# Nanobody replacements against a mycobacterial MmpS family transport accessory protein

Target sequence: MADRPLLPPSSETIRYQVNGSPGVAAYLNYAIDYTQQYQTNVPLPWTKEFTVPPGQVYVLSAQSSGTGSITCTISIDGKVVSNMTSTGTPARAACSH

Starting nanobody, numbered sequentially like the target: QVQLVESGGGLVQPGGSLRLSCVASGFTSDRYVMNWFRQAPGKEREFVAGVIALFDVSYYADSVKGRFTVSRDDAKNTVYLQMNSLKPEDTGVYYCKREDLGSSDDLWGQGTQVTVSS

Co-folded model of the target and the binder:
């Protein structure tokens, strides 16, 4: 019998969210599995979800495309665990957990 | 051409401190992420700590929070890992990994050995 454990490794659902003005982030970077994912000229609002084993390091950052604001949010299983709003020229925000 | 060179490893007693350096050369971007990883014999490589240079944000694995600190000296193109209150379980080869934002390539250093034992 090909017995795998009846209890799979636990997991958690991560949601990354970025919003702000102007409605395009010049840069957006996020990390899961220790691998950075980098994007430019990202339309806002932006959302990405993952299901991963617990205990990972979560990082999300973004920069506005001019004078304005950026808000980043990291949620685990629907609960906000990191949130930052920044303004500037450009605005920069970074969230981690 | 492009290189990452780690240094500063060594043998230290439990409770001791070490500072690792990761010197970057040949890179043209100041928008990068630098991560430290470690690998103990017979174990998978694991994340330790990192910094996003553009945002000046540092982040840490739970196992090292409060004991390790990442810092940078941009004039020397160097990222440091200050390791305090070292434990035997911190033993391993420590690697720095650099990813330039906007590039698909990443680069690993060759590693520096850290041994924590009495």
């Amino acid at each position: 019998m090909a017995d795998r454990p009846l209890l799979p490794p636990s997991s958690e659902t991560i949601r990354y969210q970025v919003n702000g003005s102007p409605g395009v982030a010049a840069y957006l970077n996020y990390a899961i599995d220790y691998t950075q994912q980098y994007q430019t000229n990202v339309p806002l609002p932006w959302t990405k979800e993952f299901t991963v084993p617990p205990g990972q390091v979560y990082v999300l950052s973004a920069q506005s495309s001019g004078t304005g604001s950026i808000t980043c949010t990291i949620s685990i299983d629907g609960k906000v665990v990191s949130n930052m709003t920044s303004t500037g020229t450009p605005a920069r925000a970074a969230c981690s957990h | 051409q492009v290189q990452l060179v780690e240094s500063g490893g060594g043998l230290v007693q439990p409770g001791g401190s070490l500072r690792l350096s990761c010197v970057a050369s040949g890179f043209t971007s100041d928008r990068y992420v630098m991560n430290w990883f470690r690998q103990a014999p017979g174990k998978e490589r694991e994340f330790v700590a990192g910094v996003i240079a553009l945002f000046d944000v540092s982040y840490y694995a739970d196992s090292v929070k409060g004991r390790f600190t990442v810092s940078r000296d941009d004039a020397k193109n160097t990222v440091y890992l200050q390791m305090n209150s070292l434990k035997p379980e911190d033993t391993g080869v420590y690697y720095c990994k650099r990813e330039d934002l906007g590039s698909s390539d990443d680069l690993w250093g060759q590693g520096t050995q850290v041994t924590v034992s009495s």

All structures and changes in binding described here come from computation, and none has been measured.

## Trial 1: I to H at position 52, L to M at position 101

In the starting nanobody, the first parent, I52 of CDR2 grazes target N29, V59 and S61, while L101 of CDR3 rests on target Y38. Predicted affinity is lower with these replacements, and the variant cannot be placed reliably on the target. Polar histidine or flexible methionine may fit less well than a branched hydrocarbon.

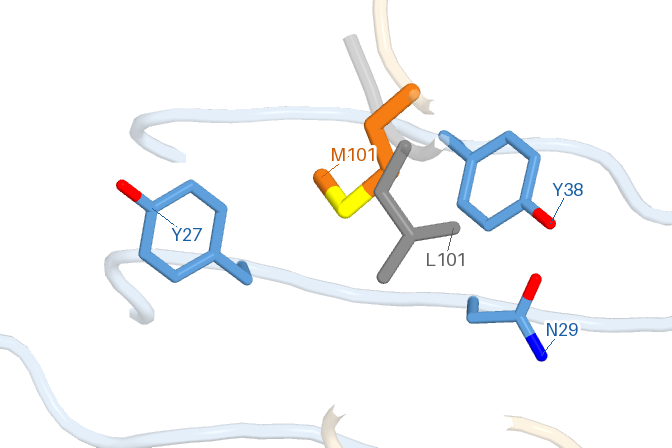
L to M at position 101 near Y27, N29 and Y38, with the old side chain gray, the new one orange and target residues blue. Only one of the repeated predictions is pictured each time, with dashes for its possible hydrogen bonds; the text goes by what most predictions agree on, which may be fewer bonds.

## Trial 2: K to F at position 97, G to R at position 102

Neither CDR3 residue touches the target consistently. The variant is inferior by the score, and its pose is uncertain. Lost contacts cannot explain this, though the loop's shape may have changed.

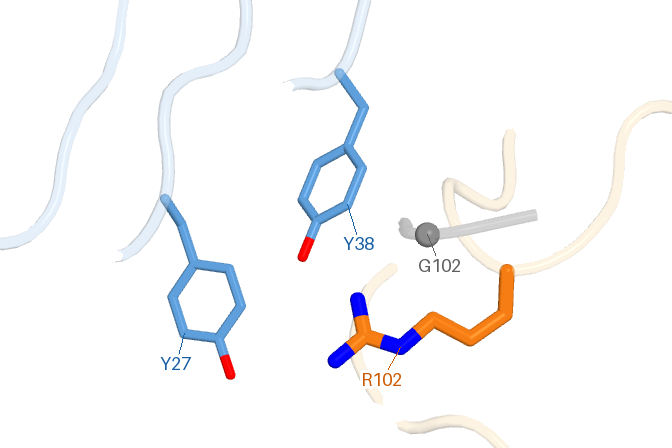
G to R at position 102, overlaid on the parent's pose near target Y27 and Y38.

## Trial 3: K to R at position 97, E to I at position 99

In CDR3, K97 has no lasting contact, whereas E99 lies against target Q36. The pair is expected to hurt, and no dependable complex emerges. Arginine keeps the charge, but isoleucine may be a poor neighbor for the glutamine's amide.

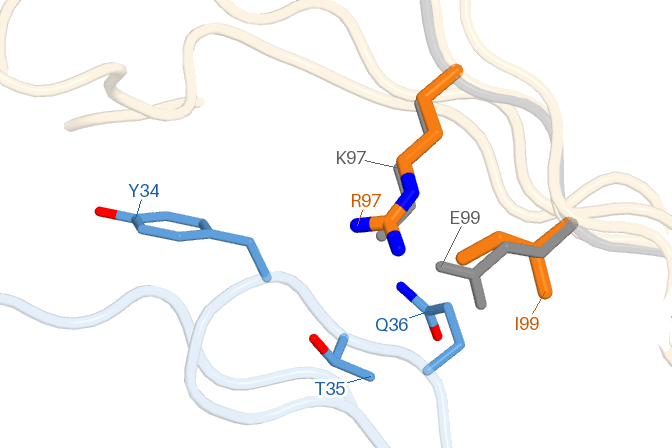
E to I at position 99 and K to R at position 97, overlaid on the parent's pose near target Y34, T35 and Q36.

## Trial 4: V to F at position 33, G to I at position 102

V33 of CDR1 also meets target Q36, while G102 has no regular partner. Predicted affinity falls, and the placement is unclear. A ring might crowd Q36, or isoleucine might restrict a loop that relies on glycine's flexibility.

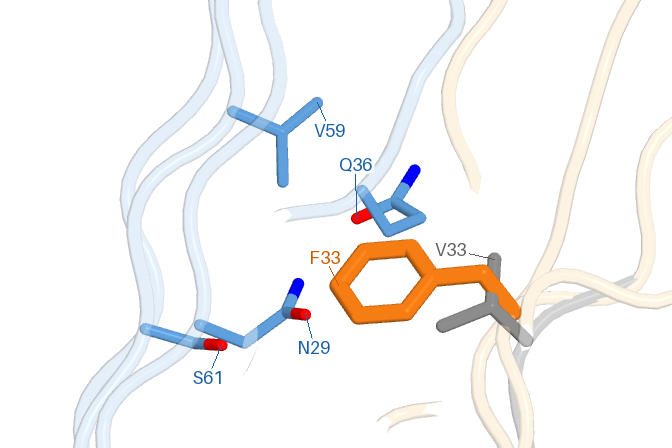
V to F at position 33, overlaid on the parent's pose near target N29, Q36, V59 and S61.

## Trial 5: F to Y at position 55, E to Y at position 99

F55 of CDR2 covers target S61, A62, Q63 and R92, and E99 touches target Q36. By the score this variant is inferior, with no trustworthy pose. Burying a hydroxyl at 55 could be costly, as could the added bulk at 99.

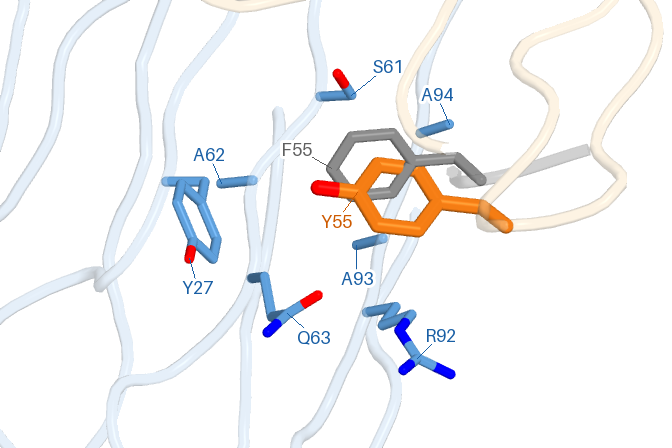
F to Y at position 55 near target Y27, S61, A62, Q63, R92, A93 and A94.

## Trial 6: Y to I at position 59, L to I at position 101

Y59 of CDR2 hydrogen-bonds to target Q36 and lies over target V57 and V59; L101 contacts target Y38. These replacements are expected to hurt, and the arrangement is unresolved. Isoleucine lacks both the ring and the hydroxyl of tyrosine, and it branches closer to the backbone than leucine, so either change could spoil the fit.

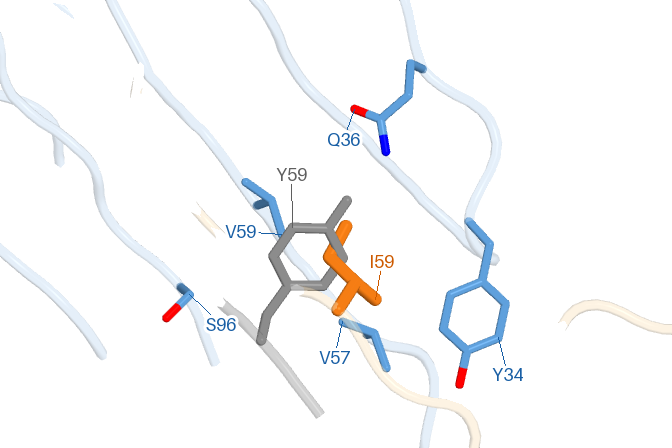
Y to I at position 59 near target Y34, Q36, V57, V59 and S96.

## Trial 7: L to W at position 54, V to T at position 57

In CDR2, L54 leans on target Y27 and V57 on target A94. The result is a lower predicted affinity and a doubtful pose. Tryptophan may be too large, or threonine's hydroxyl may be unwelcome beside alanine's methyl group.

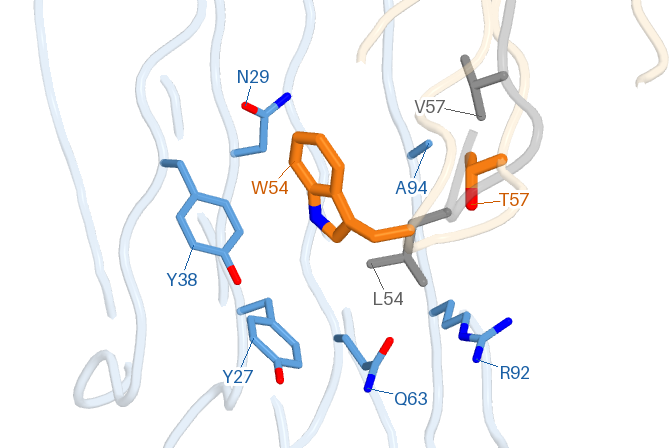
L to W at position 54 and V to T at position 57 near target Y27, N29, Y38, Q63, R92 and A94.

## Trial 8: V to I at position 33, E to K at position 99

Both original residues sit against target Q36. Predicted affinity is essentially unchanged, and the parent is retained. I33 keeps Q36 and reaches target N29 and Y38, and L101 picks up target T40, but K99 only brushes Q36. Better packing at 33 may offset looser contact at 99.

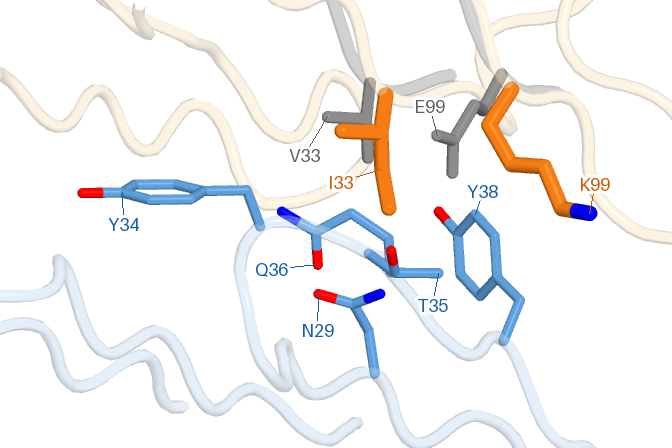
V to I at position 33 and E to K at position 99 near target N29, Y34, T35, Q36 and Y38.

## Trial 9: Y to M at position 59, L to I at position 101

Y59 engages target Q36, V57 and V59, and L101 meets target Y38. This design is inferior by the score and has no well-defined pose. Methionine may replace the flat ring no better than isoleucine does, but the replacement at 101, shared with trial 6, could account for both results.

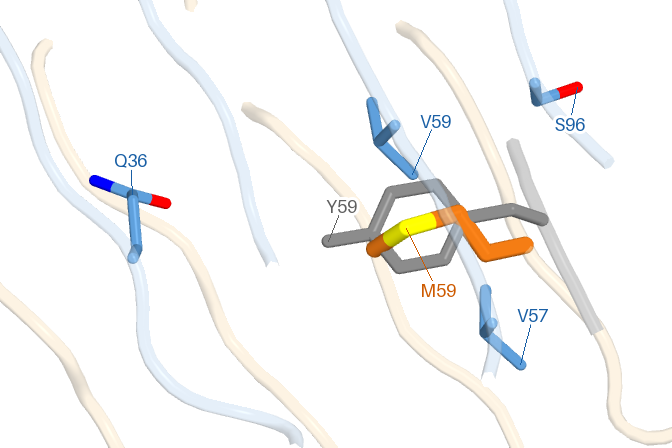
Y to M at position 59 near target Q36, V57, V59 and S96.

## Trial 10: L to Y at position 101, G to V at position 102

Of these CDR3 neighbors, only L101 holds a contact, with target Y38. Changing both is expected to hurt and leaves the placement uncertain. Tyrosine may be too bulky for leucine's site, or valine may stiffen the loop.

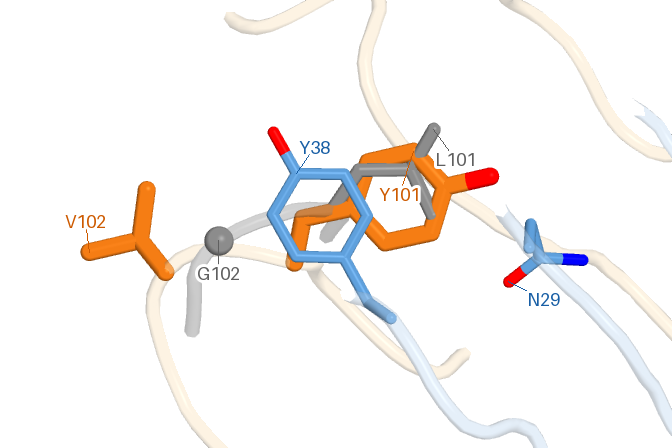
L to Y at position 101 and G to V at position 102 near target N29 and Y38.

## Trial 11: I to V at position 52, F to L at position 55

I52 lightly touches target N29, V59 and S61, while F55 spans target S61 to Q63 and R92. Predicted affinity drops, with no convincing complex. Both side chains shrink, possibly leaving gaps against the target's strands.

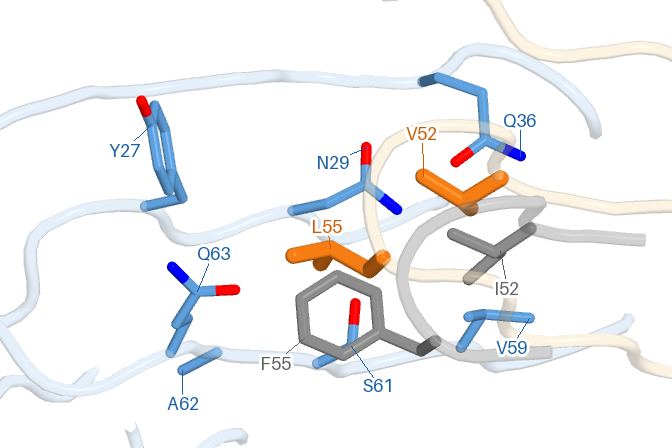
F to L at position 55 and I to V at position 52 near target Y27, N29, Q36, V59, S61, A62 and Q63.

## Trial 12: R to S at position 31, L to V at position 54

R31 of CDR1 skims target Y27, against which L54 also rests. The score marks the variant as inferior, and its pose is unreliable. The shorter side chains may fail to reach the tyrosine ring.

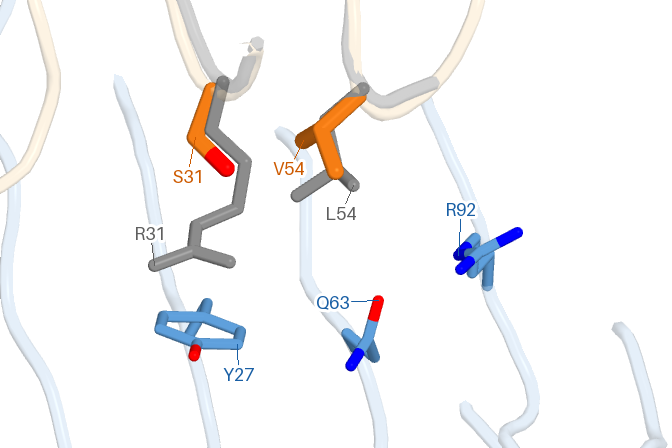
L to V at position 54 and R to S at position 31, overlaid on the parent's pose near target Y27, Q63 and R92.

## Trial 13: R to K at position 31, Y to G at position 59

R31 has only a glancing contact with target Y27, whereas Y59 meets target Q36, V57 and V59. Predicted affinity is much lower, and no pose is credible. Lysine preserves the charge while glycine removes a whole side chain, making position 59 the likelier cause.

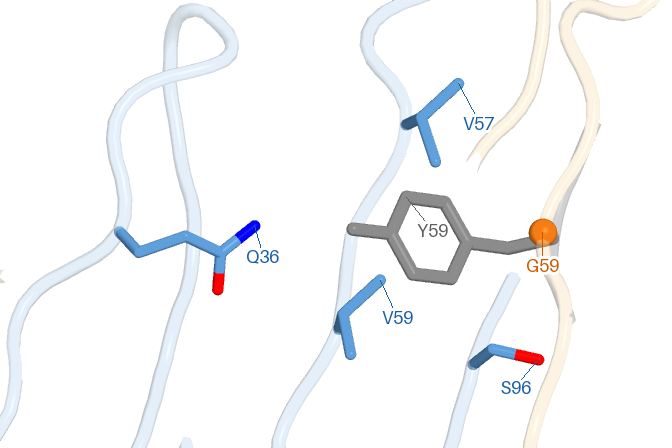
Y to G at position 59, overlaid on the parent's pose near target Q36, V57, V59 and S96.

## Trial 14: R to S at position 31, N to G at position 35

Both CDR1 residues make faint contacts, R31 with target Y27 and N35 with target Y34 and Q36. The replacements are expected to hurt, and the complex is poorly defined. Such marginal contacts offer little explanation, although glycine could loosen the nanobody's own structure.

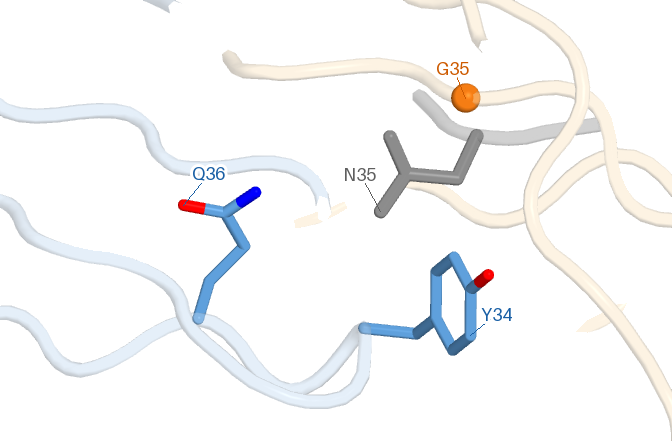
N to G at position 35 near target Y34 and Q36.

## Trial 15: L to H at position 54, F to W at position 55

L54 contacts target Y27, and F55 lies across target S61 to Q63 and R92. The variant is inferior by the score, without a secure placement. Histidine adds polarity and tryptophan adds bulk, either of which might disturb this nonpolar part of CDR2.

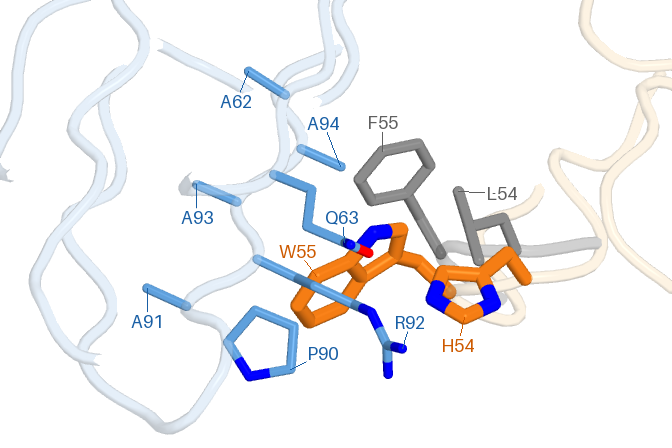
F to W at position 55 and L to H at position 54, overlaid on the parent's pose near target A62, Q63 and P90 to A94.

## Trial 16: V to T at position 33, F to W at position 55

V33 abuts target Q36, while F55 occupies the patch around target A62. This combination is expected to hurt greatly, and its pose is in doubt. Tryptophan's second appearance in an inferior variant suggests that it fits poorly, though a polar residue at 33 may add to the loss.

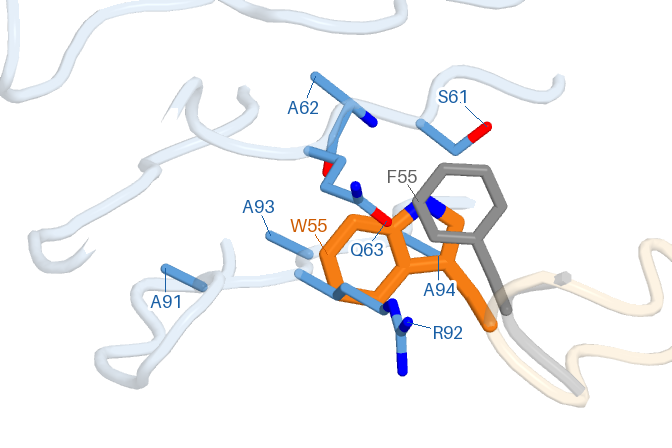
F to W at position 55, overlaid on the parent's pose near target S61 to Q63 and A91 to A94.

## Trial 17: R to K at position 31, D to E at position 106

R31 just reaches target Y27, and D106 of CDR3 has no consistent contact. Predicted affinity is higher, and this variant becomes the parent. K31 now settles against Y27, while E106 still has no regular partner. Lysine's methylene chain may suit the aromatic ring, though an indirect effect of E106 remains possible. The result also strengthens the suspicion that glycine at 59 caused the loss in trial 13.

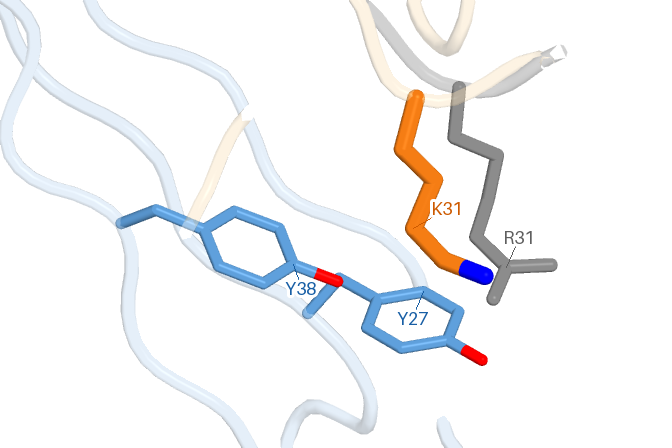
R to K at position 31 near target Y27 and Y38.

## Trial 18: V to F at position 57, S to T at position 103

In the new parent, binder V57 touches target V59 and A94, while S103 of CDR3 has no lasting contact. The variant is far superior by the score, and both replacements are carried forward. F57 extends along target A94, C95 and S96, whereas T103 forms no stable contact. The small side chains on this strand plausibly leave room for a ring, making F57 the likely, though not isolated, source of the gain.

Neighboring contacts shift as well. I52 now presses on target V59, and F55 on target R92 and A93, while Y59 loses its hydrogen bond to target Q36 and its contact with target V57.

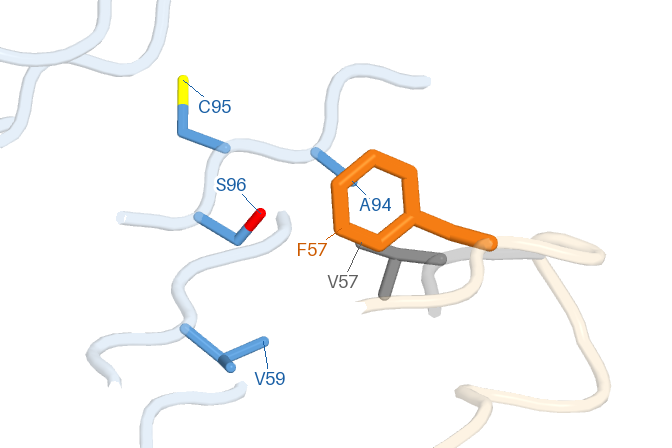
V to F at position 57 near target V59, A94, C95 and S96.

## Trial 19: Y to I at position 59, L to Y at position 101

Binder Y59 now rests on target V59 alone, and L101 contacts target N29, Q36 and Y38. Predicted affinity is far lower, the pose is unreliable, and the parent stands. Since the hydrogen bond is already absent, the loss more likely reflects the missing ring at 59, crowding at 101, or both.

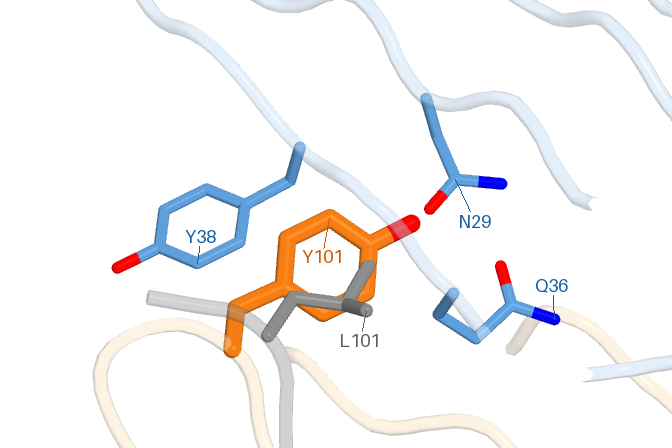
L to Y at position 101 near target N29, Q36 and Y38.

## The final design and what the target favors

The best design, from trial 18, differs from the start by K31, F57, T103 and E106. Its predicted affinity is much higher, and its interface is modelled with confidence.

Final sequence: QVQLVESGGGLVQPGGSLRLSCVASGFTSDKYVMNWFRQAPGKEREFVAGVIALFDFSYYADSVKGRFTVSRDDAKNTVYLQMNSLKPEDTGVYYCKREDLGTSDELWGQGTQVTVSS

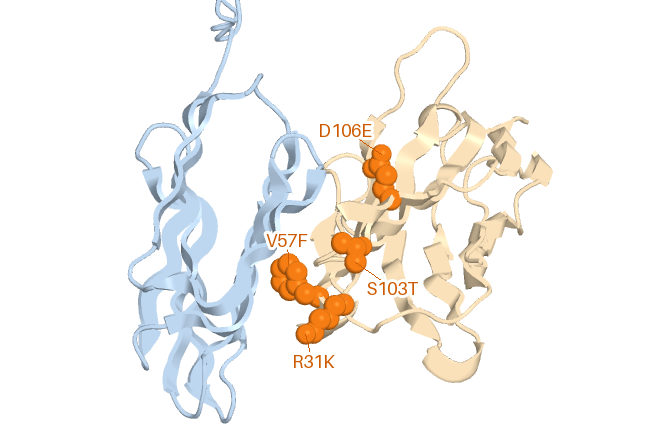
The final complex, with the target pale blue, the binder pale orange and side chains that differ from the start as orange spheres.

The predictions favor a largely nonpolar and aromatic surface laid across the target's strands. CDR2 supplies much of it: F57 on target A94 to S96, F55 on target S61, A62, R92 and A93, L54 on target R92, and I52 and Y59 on target V59. Framework F37 and F47, never varied here, meet the target's loop residue Y34, and F47 also touches target V57.

Elsewhere, the favored design places lysine at 31 against target Y27 and leucine at 101 against target N29, Q36 and Y38. V33 and E99 both contact target Q36, and isoleucine and lysine are tolerated together at these positions.

The predictions discourage replacing F55, Y59, L101 or G102, shortening residue 31 to serine, and putting polar residues at 33, 52, 54 or 57. Every trial changes two residues, so these cautions strictly apply to the pairs tested. Added bulk accompanies a large predicted gain where a ring at 57 can lie over small target side chains, while larger residues at 54 and 55 appear only in variants expected to bind less well.